# Substitutions in a minibinder against an acyl-CoA thioester hydrolase

The target was an acyl-CoA thioester hydrolase from Pseudonocardiaceae.

Target sequence: MADARPVHVHRVRVRPVDCDRRGAVHASRYPVFFEAAMVEALRSLLGSYKELEKRGIDLVVAETSVRYLNPARFDDLLRIAVRVRTLGTTTLTVGFDADVDGTPIATAWHRYVSFGTPQLRSTPIPDEFRRALEPRGPVRR

Starting binder sequence: SEDEFREIALFLLSRYRRRLEDRLRDRLFPELRRIDGRTGVYDFFDENGDLVLRVRAELSDDGEEIEELRAIIL

Predicted complex (target, then binder):
């Protein structure tokens, strides 16, 4: 399907430390921005990233892809739309679409695996987290 | 640039190091390969020679910008 509604929109004011000498954001900063956006999305959906930790669960990136479309620059307000693309038993793919005033800057996706932290084994995403990550819709008992 | 590519690779490695800490502390051996003028691969091997992280980048025609990046943790 076309773009799902974002589960979260994260905003970052680009700072001098984010930029090269020409004022363009280093390519290395975008993965950091996307990670922060994901953390804030989880906070919005679950109350805190610590809820995962309480259950001995970590969402770890197994694969990522980033396309760099246009540079963001110092003092831009970068908007990052976070969307859940797929939700499997132990896996989750999240898309990130970054723009400045409607101009596409970068698009990315991360594939996460739900791991039990003591043994680093994949483990099913708990049902309450699954419900929070699924698009809102008619869910009946 | 190659410097940005290296920074991305190091960030990704640092991001995942906690999960693999006993295998990865001070024991990774990076190997950068240029596949052609537009494609580079930065591989990280443990001390046993096993590949643990691969970062692939597609560069602009002039080699100055990264257009696309993909990373897989093994």
């Amino acid at each position: 399907m076309a773009d799902a509604r974002p589960v979260h929109v994260h905003r970052v004011r680009v700072r001098p430390v984010d930029c090269d000498r020409r004022g363009a954001v280093h390519a290395s900063r975008y993965p950091v921005f996307f990670e922060a956006a994901m953390v804030e999305a989880l906070r919005s959906l679950l109350g805190s990233y610590k809820e995962l930790e309480k259950r001995g669960i970590d969402l770890v990136v197994a694969e990522t892809s980033v396309r760099y479309l246009n540079p963001a620059r110092f003092d831009d307000l970068l908007r990052i739309a976070v969307r859940v693309r797929t939700l499997g038993t132990t896996t989750l793919t999240v898309g990130f679409d970054a723009d400045v005033d409607g101009t596409p800057i970068a698009t990315a996706w991360h594939r996460y695996v739900s791991f039990g932290t003591p043994q680093l084994r994949s483990t099913p995403i708990p049902d309450e987290f699954r419900r929070a990550l699924e698009p809102r819709g008619p869910v009946r008992r | 640039s190659e410097d940005e590519f290296r920074e991305i690779a190091l960030f990704l490695l640092s991001r995942y190091r906690r999960r693999l800490e006993d295998r990865l502390r001070d024991r990774l051996f990076p190997e950068l390969r240029r596949i052609d003028g537009r494609t580079g691969v930065y591989d990280f091997f443990d001390e046993n020679g096993d590949l643990v992280l691969r970062v692939r980048a597609e560069l602009s025609d002039d080699g100055e910008e990264i257009e696309e990046l993909r990373a897989i943790i093994l």

All structures and binding effects here are computed estimates that would need confirming by experiment.

## Design 1: Phe11Gln + Ile73Glu

Versus the baseline (the best design so far, initially the starting sequence), Phe11Gln + Ile73Glu was predicted to bind far more weakly. In the binder's first helix, Phe11 had rested on target Pro31 and Val32. In its fourth strand, Ile73 had lain against target Ala62, their backbones hydrogen-bonded. The variant could not be placed confidently, plausibly because polar side chains suited these nonpolar spots poorly. The baseline stayed.

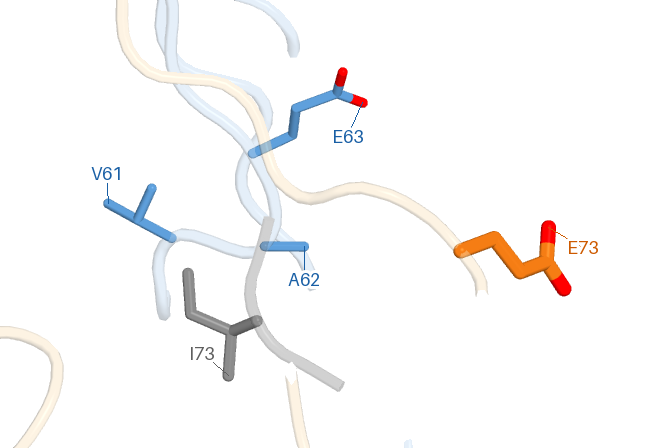
Ile73Glu near target Val61, Ala62 and Glu63, overlaid on the baseline pose, with the old side chain gray, the new one orange and target residues blue. Throughout, dashed lines are the polar contacts of just the one model drawn; the text counts only contacts that most of the models share.

## Design 2: Glu7Arg + Glu67Leu

As far as predicted binding went, Glu7Arg + Glu67Leu was detrimental, and it was dropped. The binder's helical Glu7 had hydrogen-bonded to target Ser28, while its Glu67 paired with target Tyr68 through the backbone. Arginine cannot accept a hydrogen bond as glutamate does, whereas leucine can keep backbone pairing. Suspicion thus fell on position 7, though no reliable pose emerged.

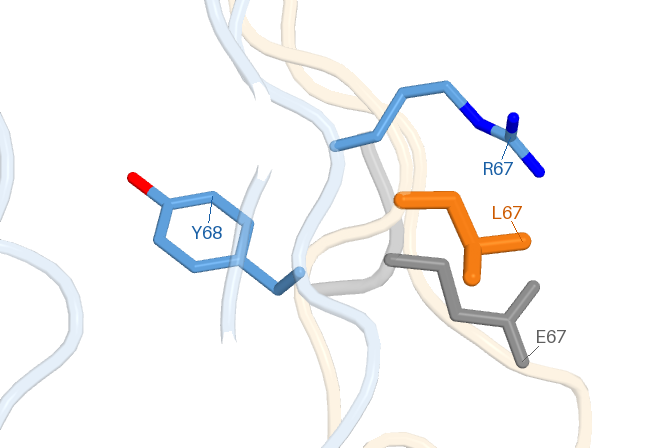
Glu67Leu near target Arg67 and Tyr68, overlaid on the baseline pose.

## Design 3: Ile66Phe + Glu68Met

Ile66Phe + Glu68Met yielded a binder expected to grip much less firmly than the baseline, which was retained. Binder Ile66, in the loop before the fourth strand, had leaned on target Tyr68, and binder Glu68 had only grazed the target strand from Ser65 to Tyr68. The variant's placement was uncertain. A ring may have crowded the loop, or removing the charge may have mattered.

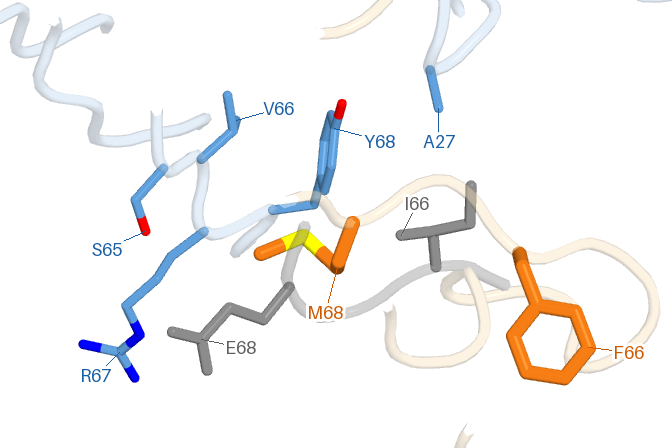
Ile66Phe + Glu68Met near target Ala27 and Ser65 through Tyr68, overlaid on the baseline pose.

## Design 4: Glu68Lys + Ile73Thr

The Glu68Lys + Ile73Thr mutant was classed as strongly affinity-reducing in the predictions and was discarded. No dependable pose was found. Lysine would bring positive charge near target Arg67, and threonine would offer less nonpolar surface to target Ala62. Either could have contributed.

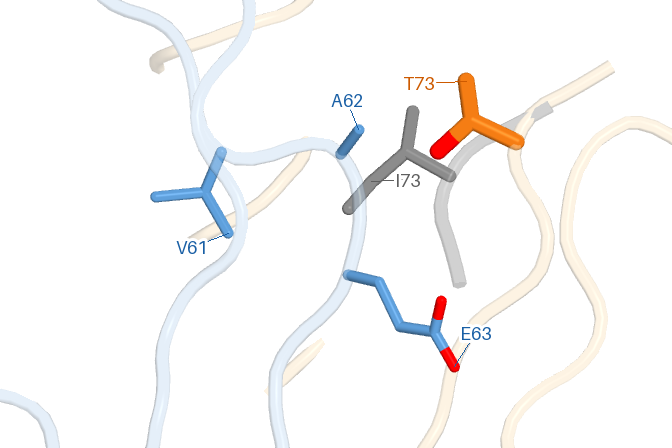
Ile73Thr near target Val61, Ala62 and Glu63, overlaid on the baseline pose.

## Design 5: Ile8Val + Arg70Leu

The thing to know about Ile8Val + Arg70Leu is that it weakened the modelled interaction, so the baseline stood. Binder Ile8 had fitted against target Ala27 and Ser28. On the binder's strand, Arg70 had formed a salt bridge with target Glu63 and lain against Trp109. The new pose was doubtful, but valine is shorter than isoleucine, and leucine cannot make a salt bridge.

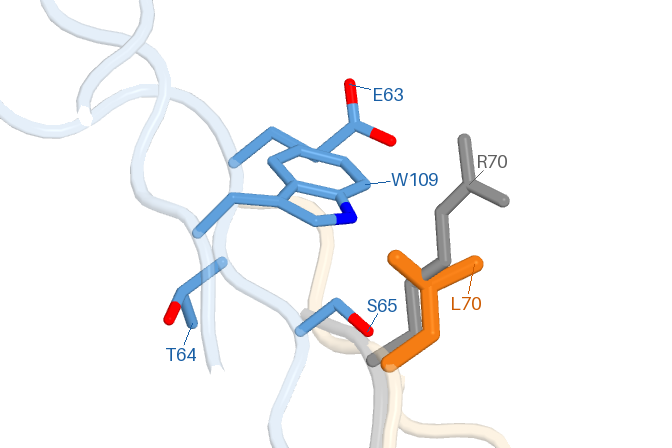
Arg70Leu near target Glu63, Thr64, Ser65 and Trp109.

## Design 6: Glu68Trp + Ile72Tyr

Set against the baseline, Glu68Trp + Ile72Tyr was predicted to bind about equally. Binder Trp68 settled against target Arg67, which glutamate had only brushed, and binder Tyr72 touched target Glu63 as isoleucine had. Binder Ile8 also reached target Pro31. These strand positions apparently had room for rings, but without a net gain the pair was not kept.

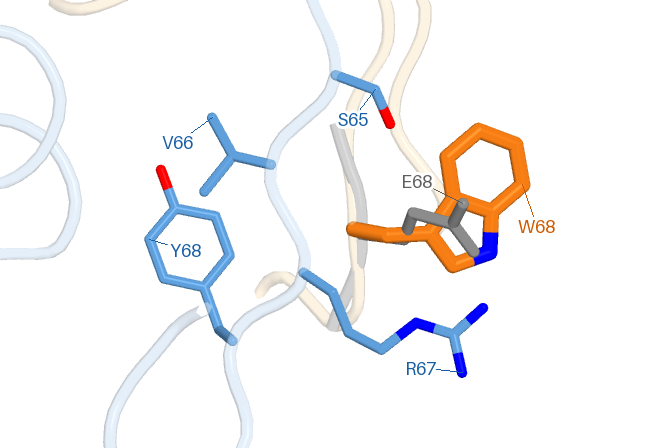
Glu68Trp near target Ser65, Val66, Arg67 and Tyr68.

## Design 7: Glu4Gln + Ile8Glu

For predicted binding, Glu4Gln + Ile8Glu was harmful, and it was set aside. Binder Glu4 had touched target Ala27 and hydrogen-bonded to its backbone, with Ile8 covering the same alanine from the next helical turn. The variant lacked a trustworthy pose. Glutamine can still hydrogen-bond, so burying a charge at position 8 seemed the likelier problem.

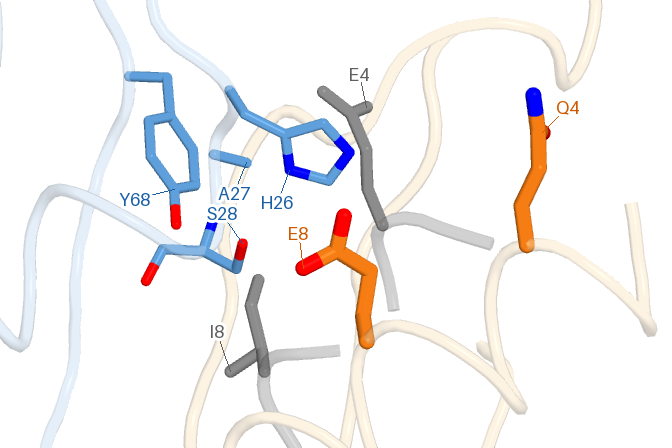
Glu4Gln + Ile8Glu near target His26, Ala27, Ser28 and Tyr68.

## Design 8: Phe11Ile + Ile66Trp

Phe11Ile + Ile66Trp gave a binder modelled to hold far less firmly than the baseline, and it was abandoned. Its position on the target was unresolved. Isoleucine may have covered target Pro31 and Val32 less well than a flat ring, and tryptophan may have been too bulky beside target Tyr68. Both substitutions were hydrophobic, suggesting that shape mattered too.

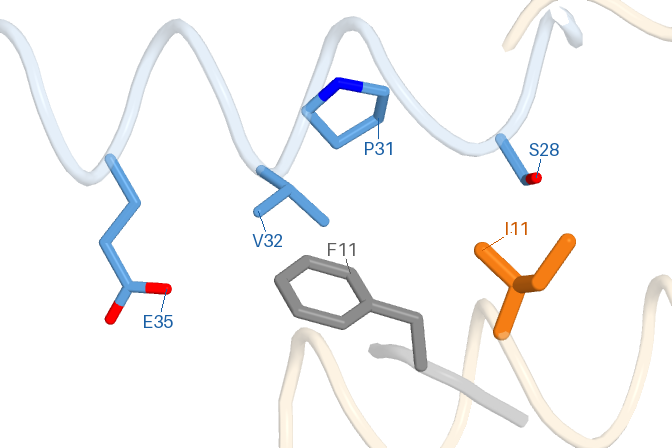
Phe11Ile near target Ser28, Pro31, Val32 and Glu35, overlaid on the baseline pose.

## Design 9: Glu7Met + Arg70Glu

The predictions classified Glu7Met + Arg70Glu as sharply affinity-reducing, leaving the baseline in place. No convincing complex emerged. Methionine is a poor hydrogen-bond partner for target Ser28, and glutamate at binder position 70 would face target Glu63 with like charge, presumably turning attraction into repulsion.

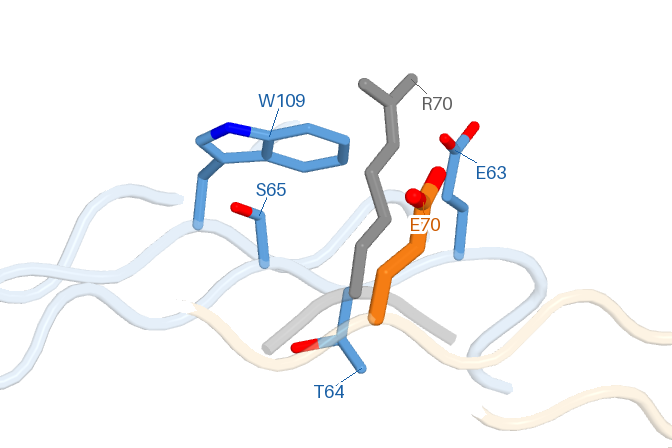
Arg70Glu near target Glu63, Thr64, Ser65 and Trp109, overlaid on the baseline pose.

## Design 10: Tyr16Glu + Glu68Leu

The main point about Tyr16Glu + Glu68Leu is that it greatly weakened the predicted interaction. Binder Tyr16, in the first helix, had only skimmed target Val61, and Glu68 was similarly peripheral. Such light contacts did not explain the loss, and the variant had no secure pose. Neither substitution was kept.

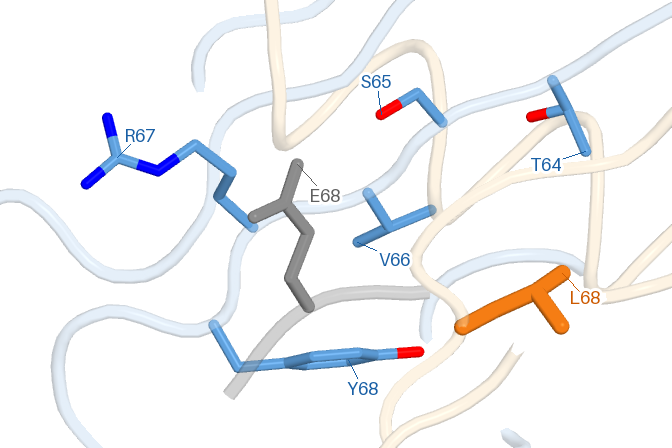
Glu68Leu near target Thr64 through Tyr68, overlaid on the baseline pose.

## Design 11: Ile8Tyr + Ile73Arg

Compared with the baseline, Ile8Tyr + Ile73Arg was expected to bind much more weakly, and it was rejected. Both binder isoleucines had sat against small target residues, Ile8 at Ala27 and Ser28, and Ile73 at Ala62. The variant could not be positioned reliably. A large ring and a long charged chain may have fitted these close contacts poorly.

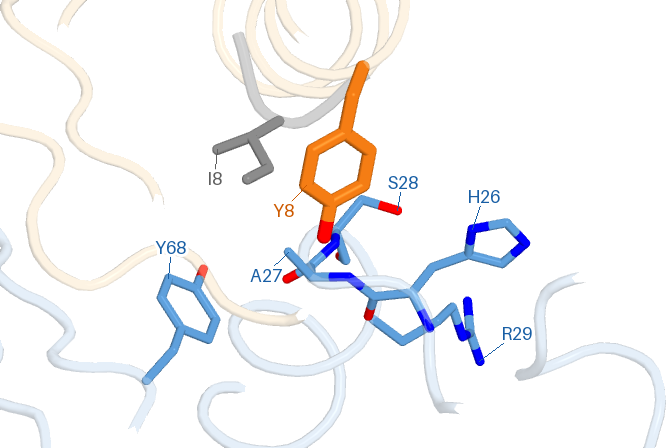
Ile8Tyr near target His26 through Arg29 and Tyr68, overlaid on the baseline pose.

## Design 12: Leu12Asn + Ile66Tyr

In terms of computed binding, Leu12Asn + Ile66Tyr was very detrimental and went no further. Binder Leu12 had made only glancing contact with target Thr64, though asparagine could have destabilized its helix. The pose was again uncertain. Every aromatic tried in place of binder Ile66 had now accompanied a large predicted loss, always alongside another substitution.

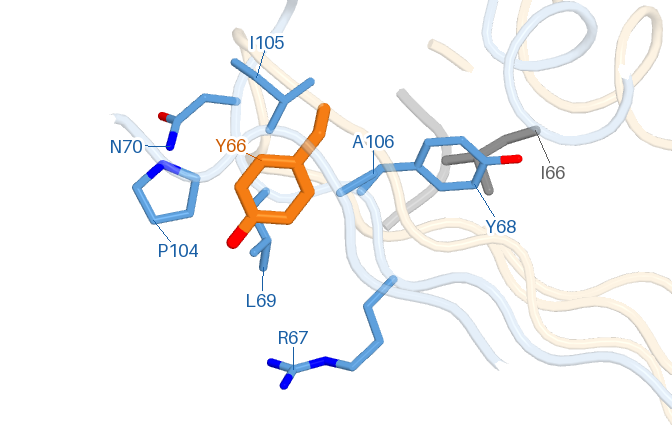
Ile66Tyr near target Arg67 through Asn70 and Pro104 through Ala106, overlaid on the baseline pose.

## Design 13: Arg18Ala + Glu68Leu

Arg18Ala + Glu68Leu produced a binder predicted to grip far less firmly, so the baseline remained. The binder's helical Arg18 had scarcely reached target Asp58, and the variant had no credible pose. Sharing Glu68Leu with design 10 cast suspicion on that leucine, although the contacts offered little explanation, and tryptophan had been tolerated there.

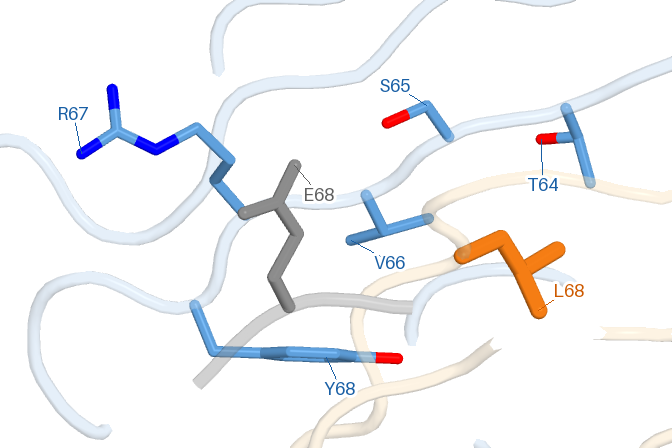
Glu68Leu beside target Thr64 through Tyr68, overlaid on the baseline pose.

## Design 14: Phe11Tyr + Leu69Ile

The Phe11Tyr + Leu69Ile mutant was classed as affinity-enhancing in the predictions and became the baseline. Binder Tyr11 kept the ring against target Pro31 and Val32 and added a hydrogen bond to Glu35, something its hydroxyl makes possible. Binder Ile69 preserved backbone pairing with target Val66 and gained contact with Tyr68. Its beta-branched shape also suits a strand. Nearby, binder Glu68 gained a hydrogen bond to target Ser65. Either substitution, or both, could have supplied the benefit.

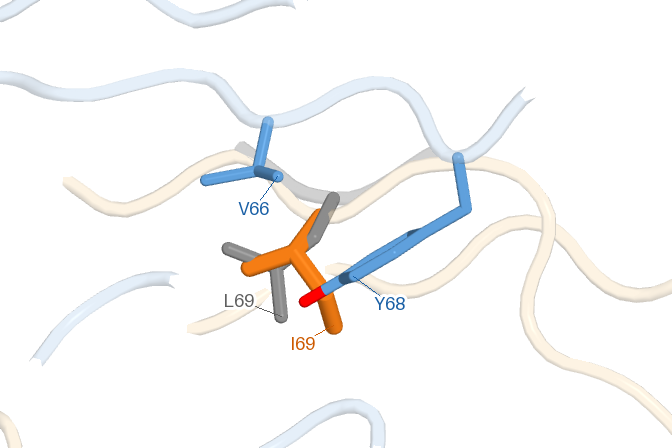
Leu69Ile near target Val66 and Tyr68.

## Design 15: Arg18Asn + Glu68Gln

What mattered about Arg18Asn + Glu68Gln is that it left the predicted interaction about unchanged, and it was not adopted. Neither residue at binder position 18 engaged the target consistently. In the new baseline, binder Glu68 hydrogen-bonded to target Ser65 and formed a salt bridge with Arg67. Glutamine hydrogen-bonded to both and lay along the arginine, perhaps compensating for the lost charge.

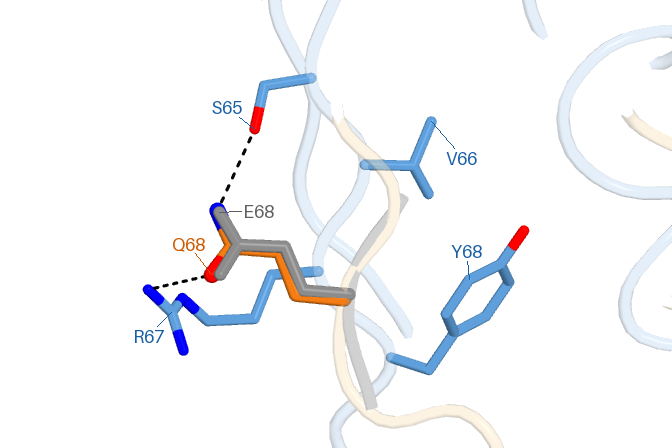
Glu68Gln near target Ser65, Val66, Arg67 and Tyr68.

## Design 16: Arg23Asp + Glu67Leu

Versus the baseline, Arg23Asp + Glu67Leu was predicted to bind more tightly, and both substitutions were carried forward. Binder loop position 23 had no lasting target contact before or after. Binder Leu67 kept the backbone hydrogen bond with target Tyr68, and neighboring Glu68 now also rested against target Arg67. These contacts explained little of the gain, but leucine's acceptability here strengthened the case against Glu7Arg in design 2.

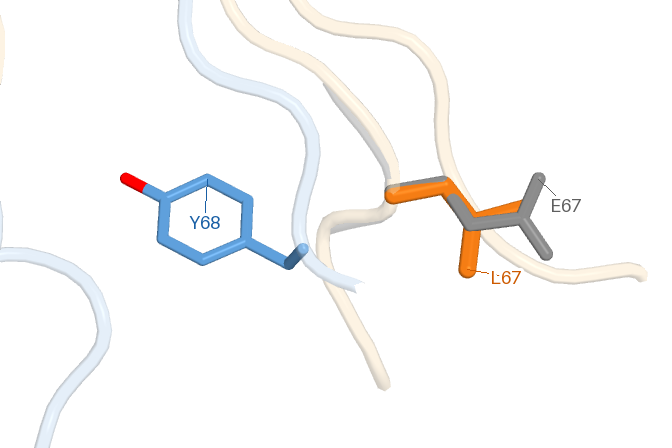
Glu67Leu near target Tyr68.

## Design 17: Glu68Gln + Ala71Gly

Where predicted binding was concerned, Glu68Gln + Ala71Gly was detrimental, and the baseline held. Binder Gln68 again traded the salt bridge with target Arg67 for a hydrogen bond, while Gly71 retained backbone pairing with target Thr64. New contacts, binder Leu12 against Thr64 and a salt bridge from binder Arg18 to target Asp58, did not rescue the design. Since glutamine had been tolerated in design 15, the likelier cause was glycine, whose flexibility can loosen a strand.

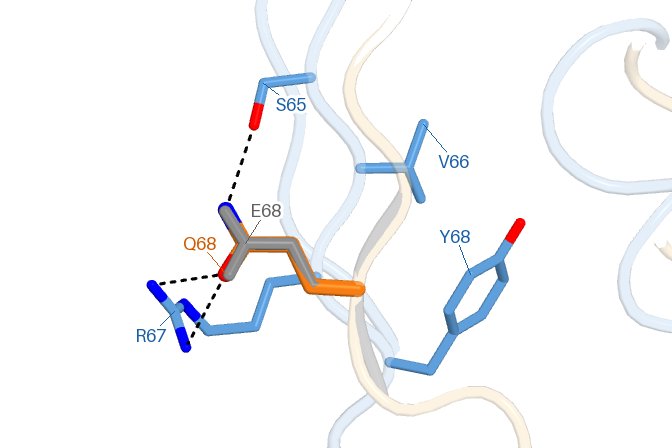
Glu68Gln beside target Ser65, Val66, Arg67 and Tyr68.

## Design 18: Leu12His + Glu21Gly

Leu12His + Glu21Gly yielded a binder expected to grip more firmly than the baseline, which it replaced. Binder His12 rested against target Thr64, which leucine had only grazed, and a polar ring may suit that partly polar neighbor. Binder loop position 21 made no persistent target contact either way, though glycine might have eased a turn. The two effects could not be separated.

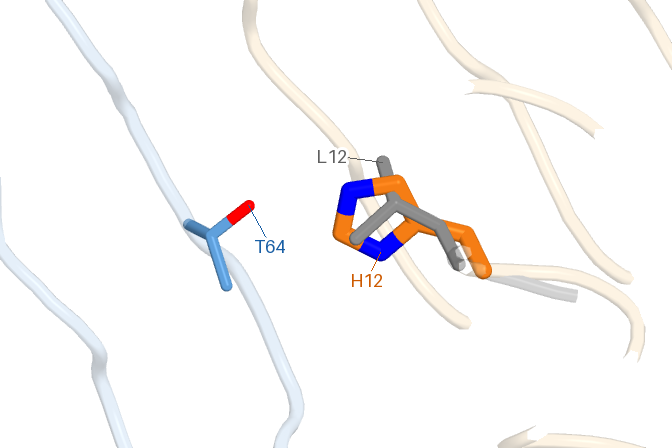
Leu12His near target Thr64.

## Design 19: Leu20Ala + Leu28Ile

The predictions classed Leu20Ala + Leu28Ile as affinity-enhancing, and the pair was kept. Neither binder position 20, at the end of the first helix, nor loop position 28 touched the target steadily before or after. The contacts left the gain unexplained, although altered packing within the binder was one possibility.

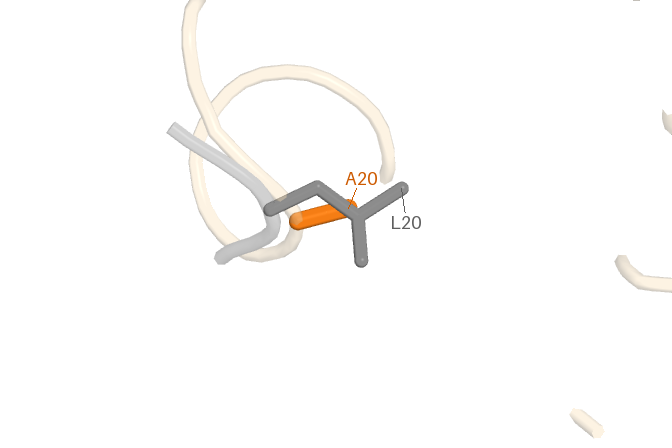
Leu20Ala, with no target residue close enough to be drawn.

## What the predictions favor

Design 19 was the best overall, with a confidently modelled interface and far better predicted binding than the start. It carried Phe11Tyr + Leu12His + Leu20Ala + Glu21Gly + Arg23Asp + Leu28Ile + Glu67Leu + Leu69Ile.

Final binder sequence: SEDEFREIALYHLSRYRRRAGDDLRDRIFPELRRIDGRTGVYDFFDENGDLVLRVRAELSDDGEEILEIRAIIL

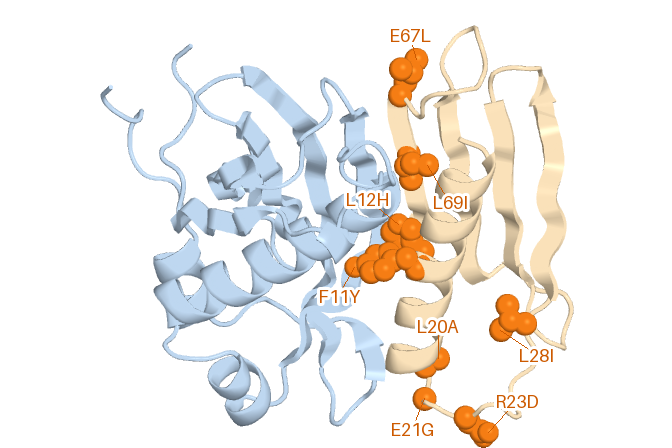
The whole final complex, with the target pale blue, the binder pale orange and side chains that differ from the start as orange spheres.

The binder's first helix and fourth strand carried the interface. Because substitutions came in pairs, preferences at single positions remain inferences.

On the helix, the predictions favored hydrogen-bonding glutamates at 4 and 7, facing target Ala27 and Ser28, with isoleucine at 8 against both. Position 11 suited an aromatic ring over target Pro31 and Val32, preferably tyrosine, which also reached Glu35. Binder Arg15 formed a salt bridge with that glutamate and Arg19 lay against target Val60, though neither was varied. Histidine at 12 accompanied a gain, but its contact with target Thr64 was not evident in the final model.

On the strand, the predictions favored backbone pairing from binder positions 67, 69, 71 and 73 to target Tyr68, Val66, Thr64 and Ala62, respectively. Isoleucine suited 69, 73 and the adjoining loop position 66, while arginine at 70 complemented target Glu63 and Trp109. Binder position 68 accepted glutamate or glutamine for hydrogen bonding to target Ser65, and tryptophan there was tolerated together with tyrosine at 72.

The predictions argued against losing the binder's Glu7, Arg70 or ring at 11, and against resizing or charging Ile8. They also disfavored aromatics at 66, leucine, methionine or lysine at 68, glycine at 71, and polar or charged side chains at 73.